# Nanobody designs against an XRE-family helix-turn-helix regulator

A leucine near the end of a helix marks this site on a Methylobacteriaceae transcriptional regulator with an XRE-family HTH domain. A short glycine-containing loop follows it, and charged side chains lie around both. All structures and outcomes here were computed by a model, and none was tested experimentally.

Target sequence: MTPDDFKAWRLALGFSQQEAADRLGVSRGSVENYERGHRREDHRPVEIPLPIERSCQAVALEEADKRGDVKLLTGELKARVLRMSELLRERKVKA

Starting nanobody: QVQLQESGGGLVQPGGSLRLSCAASGTTFSDLYLGWYRQAPGKERELVASILSDGSKIYAESVEGRFTISRDNVKNTLYLQMNSLKPEDTAMYYCRDIDGDSWGQGTQVTVSS

A model of the two together, with the target as the first chain:
Amino acid sequence: MTPDDFKAWRLALGFSQQEAADRLGVSRGSVENYERGHRREDHRPVEIPLPIERSCQAVALEEADKRGDVKLLTGELKARVLRMSELLRERKVKA
Amino acid sequence: QVQLQESGGGLVQPGGSLRLSCAASGTTFSDLYLGWYRQAPGKERELVASILSDGSKIYAESVEGRFTISRDNVKNTLYLQMNSLKPEDTAMYYCRDIDGDSWGQGTQVTVSS
């Protein structure tokens, strides 16, 4: 997940940096660093941890469900949801 | 700190139209990432539409094709044109500087027969 991907996720959901921080269980400063790609003070690189990437996907799924807005599902998350939906329908039909 | 003030709300019948305005002051308007949000009674505040920094527009599924967001950098004003209004659109509408996390006071839109 790149800084641009993270920012796109946040903006698509209509979140402020503080709201994104609250939903991800991190500080606002962490969100700022993820979107910048480095620390402001010393310019050390910041990578988005895999657990944070997974949390972004989970939050997108929760919001898509709550809002009834499937456009919030993108990329690999959308493909997975579509496949799992079909698998669940197939199991129901055969049962 | 940006200051935002909404106007243009009111009472309208189903199928009617309204145009909301949001005047911005206190900073450079063209640099802002702006959006419209709404909150119906007993519900959480939700995104309605936004304009990204690259000029692209995002709409909630429930308003796509009916609402149009736009901005006027000369007047420092954000607009929401609302057409084909439904009772479900009844809410307090807020404009927001999304990255600055600043909200206007809101303008009420009521769609009722």

Numbering runs sequentially along each chain, with no antibody scheme. At the start, binder Y33 and L52 lay against that leucine, target L11, while binder Y37 and L47 met target G14 in the loop. Binder E44, E64, R96 and D99 formed salt bridges with target K66, K71, E19 and R10, respectively. Every mutation was made in the binder and judged against the template, meaning the best design up to that point.

## 1. I58L/I98F

The I58L/I98F design was predicted to bind more weakly than the starting nanobody. I58 in CDR2 had grazed target L11 and A12, and I98 in CDR3 had grazed target F15 and S16. The variant could not be placed reliably. Altered branching or aromatic bulk may have fitted poorly, but the two effects could not be separated.

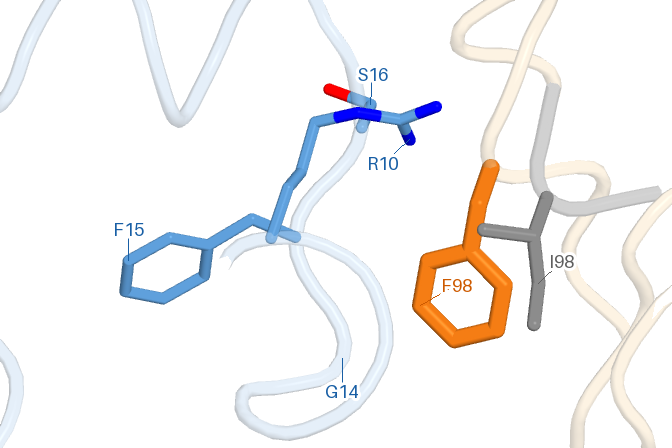
I98F near target R10, G14, F15 and S16, with the old side chain gray, the new one orange and target residues blue. These views use one predicted model apiece and draw its polar contacts as dashes; the description keeps to bonds found in a majority of the models.

## 2. K57L/I58Q

Predicted binding was improved by K57L/I58Q in CDR2, and this design became the template. Position 57 made no consistent contact as either residue, while Q58 brushed target A12 and L72 instead of L11 and A12.

Elsewhere, binder Y33 and D99 reached target K7, the latter through a salt bridge, and binder I98 settled against target L11. Binder L52 left L11, and binder E61 lost its backbone hydrogen bond to target D69. The gain may have come from this rearrangement.

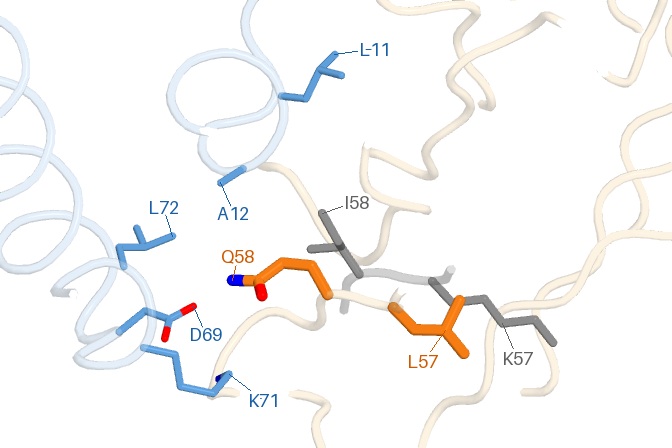
I58Q and K57L with target L11, A12, D69, K71 and L72.

## 3. L52Y/D99N

L52Y/D99N was predicted to impair binding severely. L52 in CDR2 had rested against target A12, and D99 in CDR3 had paired with target K7 and R10. No dependable complex emerged. Asparagine resembles aspartate in shape but lacks its charge, so lost salt bridges were a plausible cause, as was the larger tyrosine.

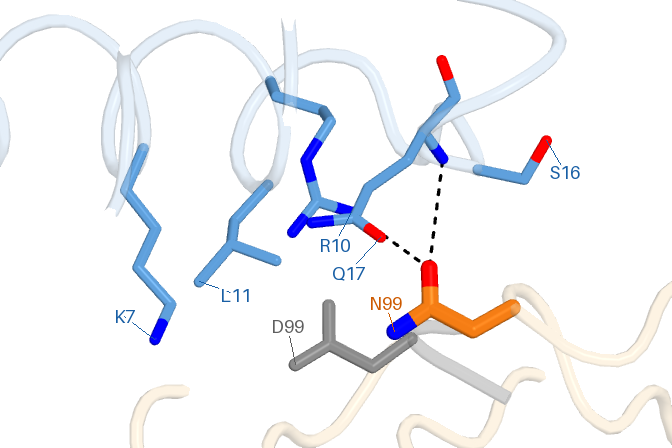
D99N beside target K7, R10, L11, S16 and Q17.

## 4. Y33F/D99T

With Y33F/D99T, predicted binding was sharply reduced. Y33 in CDR1 had covered target K7 and L11, and phenylalanine retained its ring without the hydroxyl. Threonine left no negative charge at position 99 for target K7 and R10, which may explain why the binder's placement became uncertain.

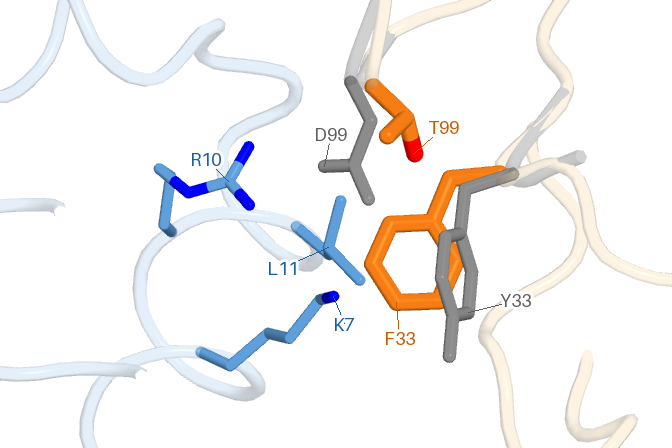
D99T and Y33F laid onto the template's pose, with target K7, R10 and L11.

## 5. S53E/D101S

The S53E/D101S design was predicted to bind much more weakly. S53 in CDR2 had lightly touched target A8 and L11, a nonpolar spot for a glutamate. D101 in CDR3 had lain against target S16, close to the like-charged E19. Removing that repulsion might have seemed helpful, yet the pair produced no credible binding mode.

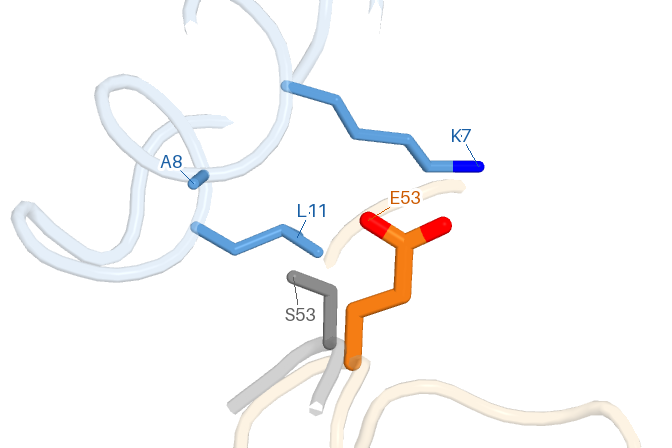
S53E near target K7, A8 and L11.

## 6. Y33F/S53D

Y33F/S53D was predicted to weaken binding. F33 kept the tyrosine's contacts with target K7 and L11, and D53 sat more closely against L11 than serine had. A carboxylate beside a leucine may lose water without gaining a partner. Design 5 fitted that reading, although the missing hydroxyl could also have mattered here.

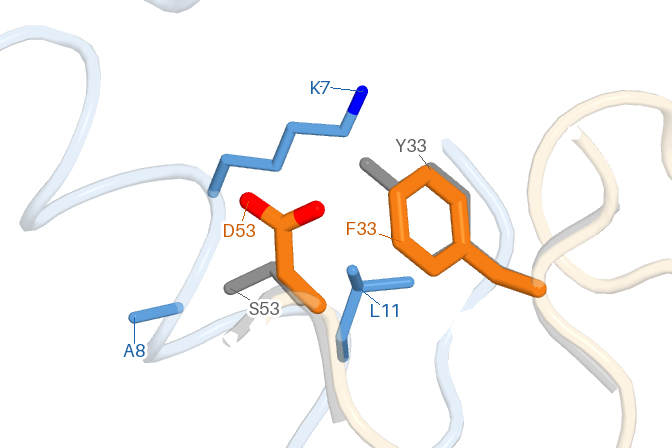
Y33F and S53D with target K7, A8 and L11.

## 7. R96N/D99S

A large loss of binding was predicted for R96N/D99S. R96 in CDR3 had donated a hydrogen bond to the backbone of target G14 and paired with target E19, while D99 had engaged target K7 and R10. Neither neutral replacement could form a salt bridge, and the model found no reliable arrangement.

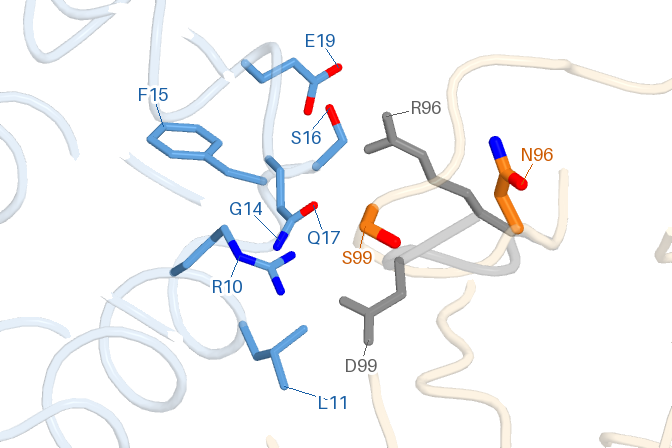
D99S and R96N laid onto the template's pose, with target R10, L11, G14, S16 and E19 among the residues drawn.

## 8. Q58F/G100E

Q58F/G100E was predicted to impair binding greatly. Q58 had only skimmed target A12 and L72, and G100 in CDR3 had no regular partner. The complex was too uncertain to show a cause. The ring may have crowded position 58, or another acid between binder D99 and D101 may have disturbed the loop.

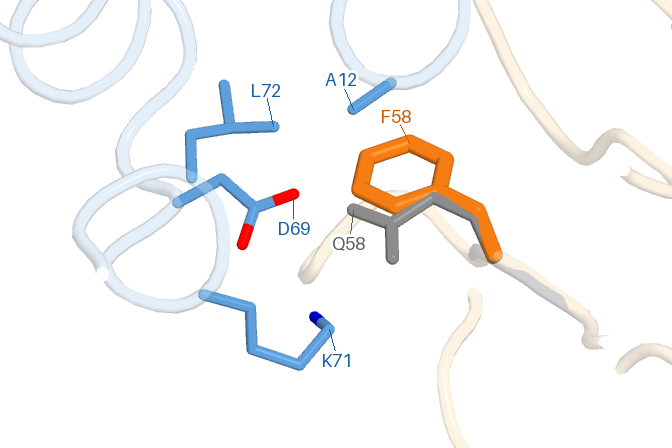
Q58F laid onto the template's pose, with target A12, D69, K71 and L72.

## 9. D31L/Y33N

The CDR1 pair D31L/Y33N was predicted to strengthen binding and was carried forward. Position 31 had no lasting target contact before or after. N33 still met target L11 but no longer reached K7. Binder L52 returned to L11, and binder D99 lost K7 while keeping R10.

The smaller residue at 33 may have let L52 move in, though D31L could have contributed indirectly. Neither an aromatic ring at 33 nor the K7 salt bridge appeared essential.

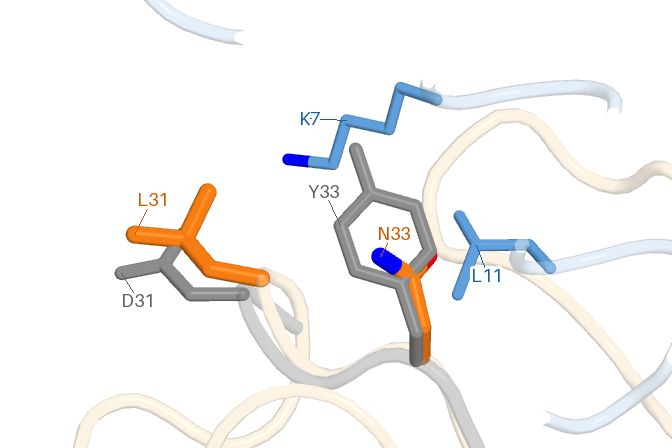
Y33N and D31L with target K7 and L11.

## 10. R96G/D99E

Predicted binding fell steeply with R96G/D99E. Glycine removed the side chain that had linked the binder to target G14 and E19, whereas glutamate preserved the charge that had faced target R10. No trustworthy pose remained, and losing the arginine seemed the likelier cause.

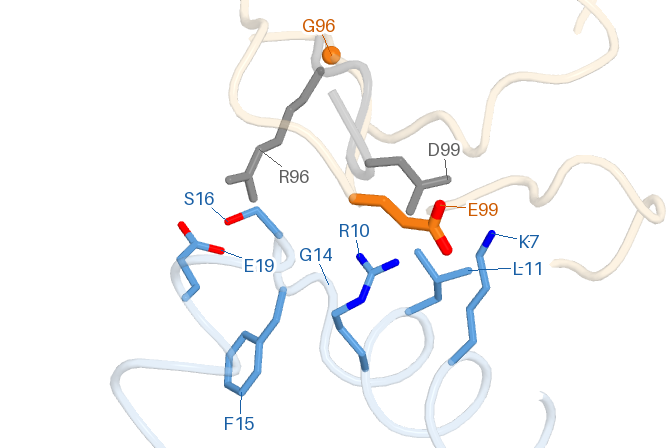
D99E and R96G laid onto the template's pose, with target R10, G14, E19 and their neighbors.

## 11. Y59Q/D99E

Y59Q/D99E left predicted binding essentially unchanged, so the template stayed. E99 kept the salt bridge to target R10. Q59 in CDR2 kept the hydrogen bond to target K71, which used the binder's backbone and so needed no tyrosine. Binder Q58 lost its packing against target A12. That glutamate was tolerated at 99 pointed more firmly to R96G as the problem in design 10.

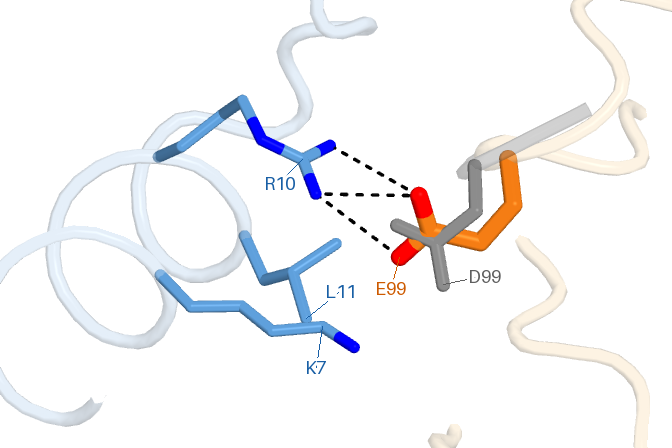
D99E beside target K7, R10 and L11.

## 12. L52I/Q58L

The L52I/Q58L design was predicted to bind about as tightly as the template and was not adopted. I52 lay against target L11 as leucine had. L58 stayed against target A12 but could not reproduce glutamine's hydrogen bond to its backbone. Nonpolar contact of similar size apparently sufficed at both positions.

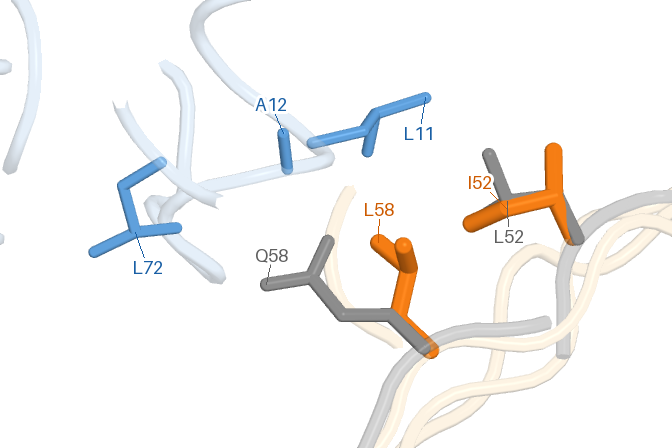
Q58L and L52I with target L11, A12 and L72.

## 13. L52M/R96F

L52M/R96F was predicted to weaken binding drastically, and its docking was unresolved. Methionine was a fairly conservative replacement for the leucine touching target L11. Phenylalanine offered neither a hydrogen bond donor for target G14 nor a charge for E19, making it the more probable cause.

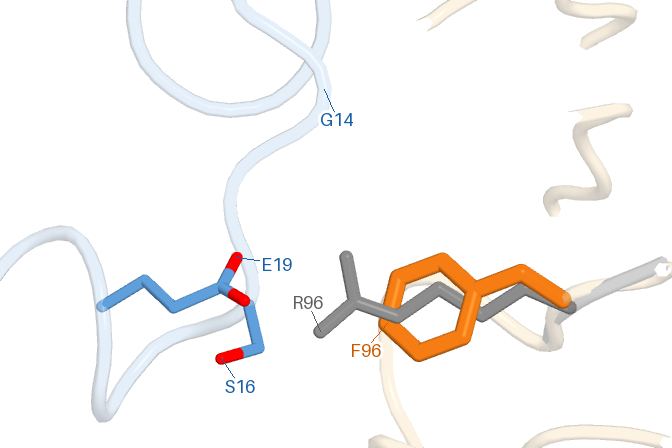
R96F laid onto the template's pose, with target G14, S16 and E19.

## 14. R96V/D101F

For R96V/D101F, predicted binding was greatly reduced. The template's R96 had held target G14 and E19, and its D101 had adjoined target S16. The variant had no well-defined position. Two hydrophobic side chains probably suited this polar patch poorly, even with the acid near E19 removed.

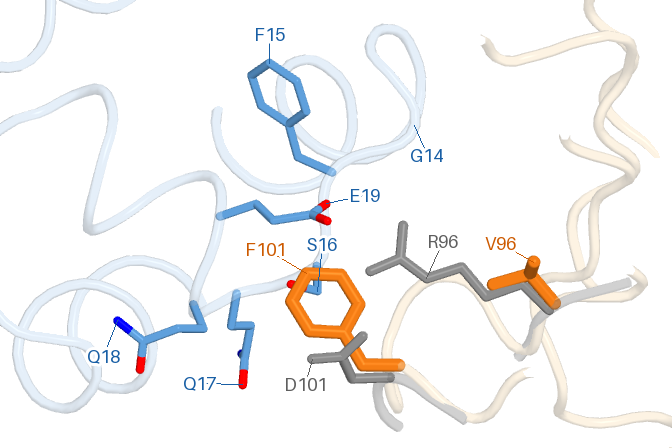
D101F and R96V laid onto the template's pose, with target G14 through E19.

## 15. D99W/D101S

D99W/D101S was predicted to bind far more weakly. It removed both the salt bridge from D99 to target R10 and the carboxylate beside target S16, and the model could not settle on a complex. Tryptophan can stack against arginine, but nothing suggested that it replaced the charge pair here.

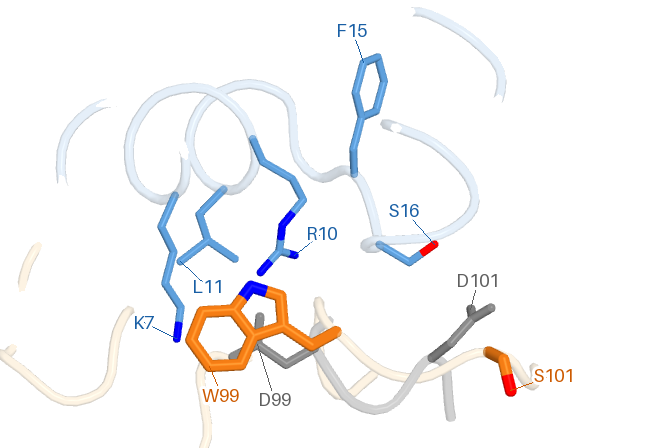
D99W and D101S laid onto the template's pose, with target K7, R10, L11, F15 and S16.

## 16. F29L/G100K

F29L/G100K was predicted to improve binding and became the template. Position 29 in CDR1 had no persistent target contact as either residue, and K100 made only glancing contact with target S16, where glycine had made none.

Binder L47 and I98 gained packing against target G14, and binder D101 went from resting against S16 to hydrogen bonding with it. Lysine may have steadied the acidic CDR3 loop, but its effect was not separated from that of F29L.

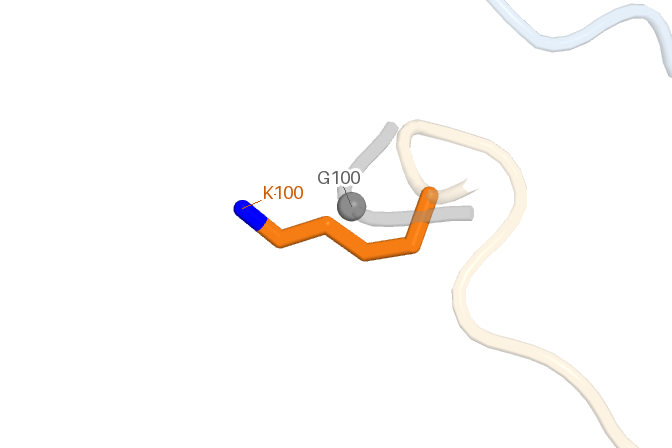
G100K, with no target residue close enough to be drawn.

## 17. R96L/D101F

R96L/D101F was predicted to impair binding heavily. In this template, D101 had a salt bridge to target R28 as well as its hydrogen bond to S16, and R96 still held target G14 and E19. Leucine and phenylalanine could supply none of these bonds, which probably explained the lack of a convincing pose.

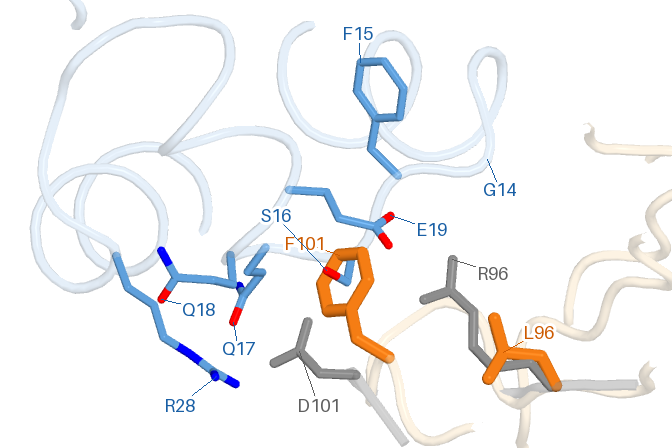
D101F and R96L laid onto the template's pose, with target G14 through E19 and R28.

## 18. L52Y/Y59F

The L52Y/Y59F design was predicted to bind more weakly. Y52 kept contact with target L11 and added a hydrogen bond to its backbone, while F59 preserved the backbone hydrogen bond to target K71. These contacts did not explain the decline. Tyrosine may have been too bulky at 52, consistent with design 3.

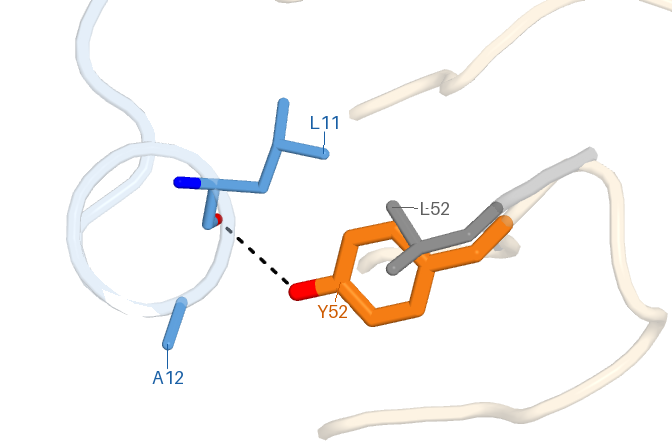
L52Y beside target L11 and A12.

## 19. R96A/D99Y

A major drop in binding was predicted for R96A/D99Y. Alanine could not stand in for R96 at target G14 and E19, and tyrosine lacked the charge that D99 had offered target R10. As in design 7, removing both charges left the binder without a reliable placement.

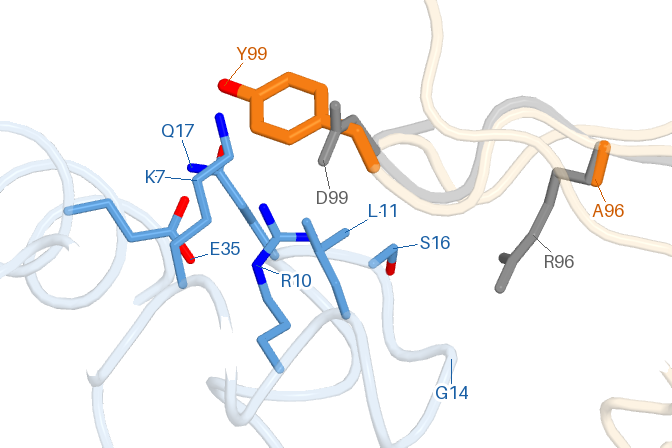
D99Y and R96A laid onto the template's pose, with target R10, L11, G14 and S16 among the residues drawn.

## The final design

Design 16 was the best overall, carrying F29L/D31L/Y33N/K57L/I58Q/G100K. It was predicted to bind far more tightly than the starting nanobody, and its interface was modelled with confidence.

Final sequence: QVQLQESGGGLVQPGGSLRLSCAASGTTLSLLNLGWYRQAPGKERELVASILSDGSLQYAESVEGRFTISRDNVKNTLYLQMNSLKPEDTAMYYCRDIDKDSWGQGTQVTVSS

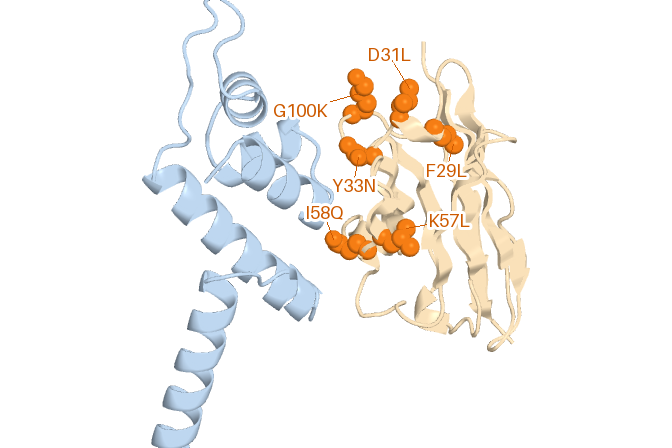
The final complex, with the target pale blue, the binder pale orange and side chains that differ from the start as orange spheres.

## What the predictions favored at this site

The predictions favored charged CDR3 side chains matched to the target. Binder R96 served both the G14 backbone and E19, and binder position 99 took either aspartate or glutamate opposite R10. Binder D101 met S16 and R28. Every design that removed one of these charges suffered a large predicted loss, although each carried a second mutation, and the evidence for D101 was the least direct.

Around target L11 and A12, the predictions favored moderately sized binder residues: N33, leucine or isoleucine at 52, glutamine or leucine at 58, and I98. Designs with an aromatic ring at 52, 58 or 98, or an acid at 53, all fared worse. At 100, lysine appeared in an improved design and glutamate in a much poorer one.

The binder's framework completed the modelled interface, with Y37 and L47 at target G14, E44 at K66, and E61 and E64 at K71. These positions were never mutated, so their importance remained untested.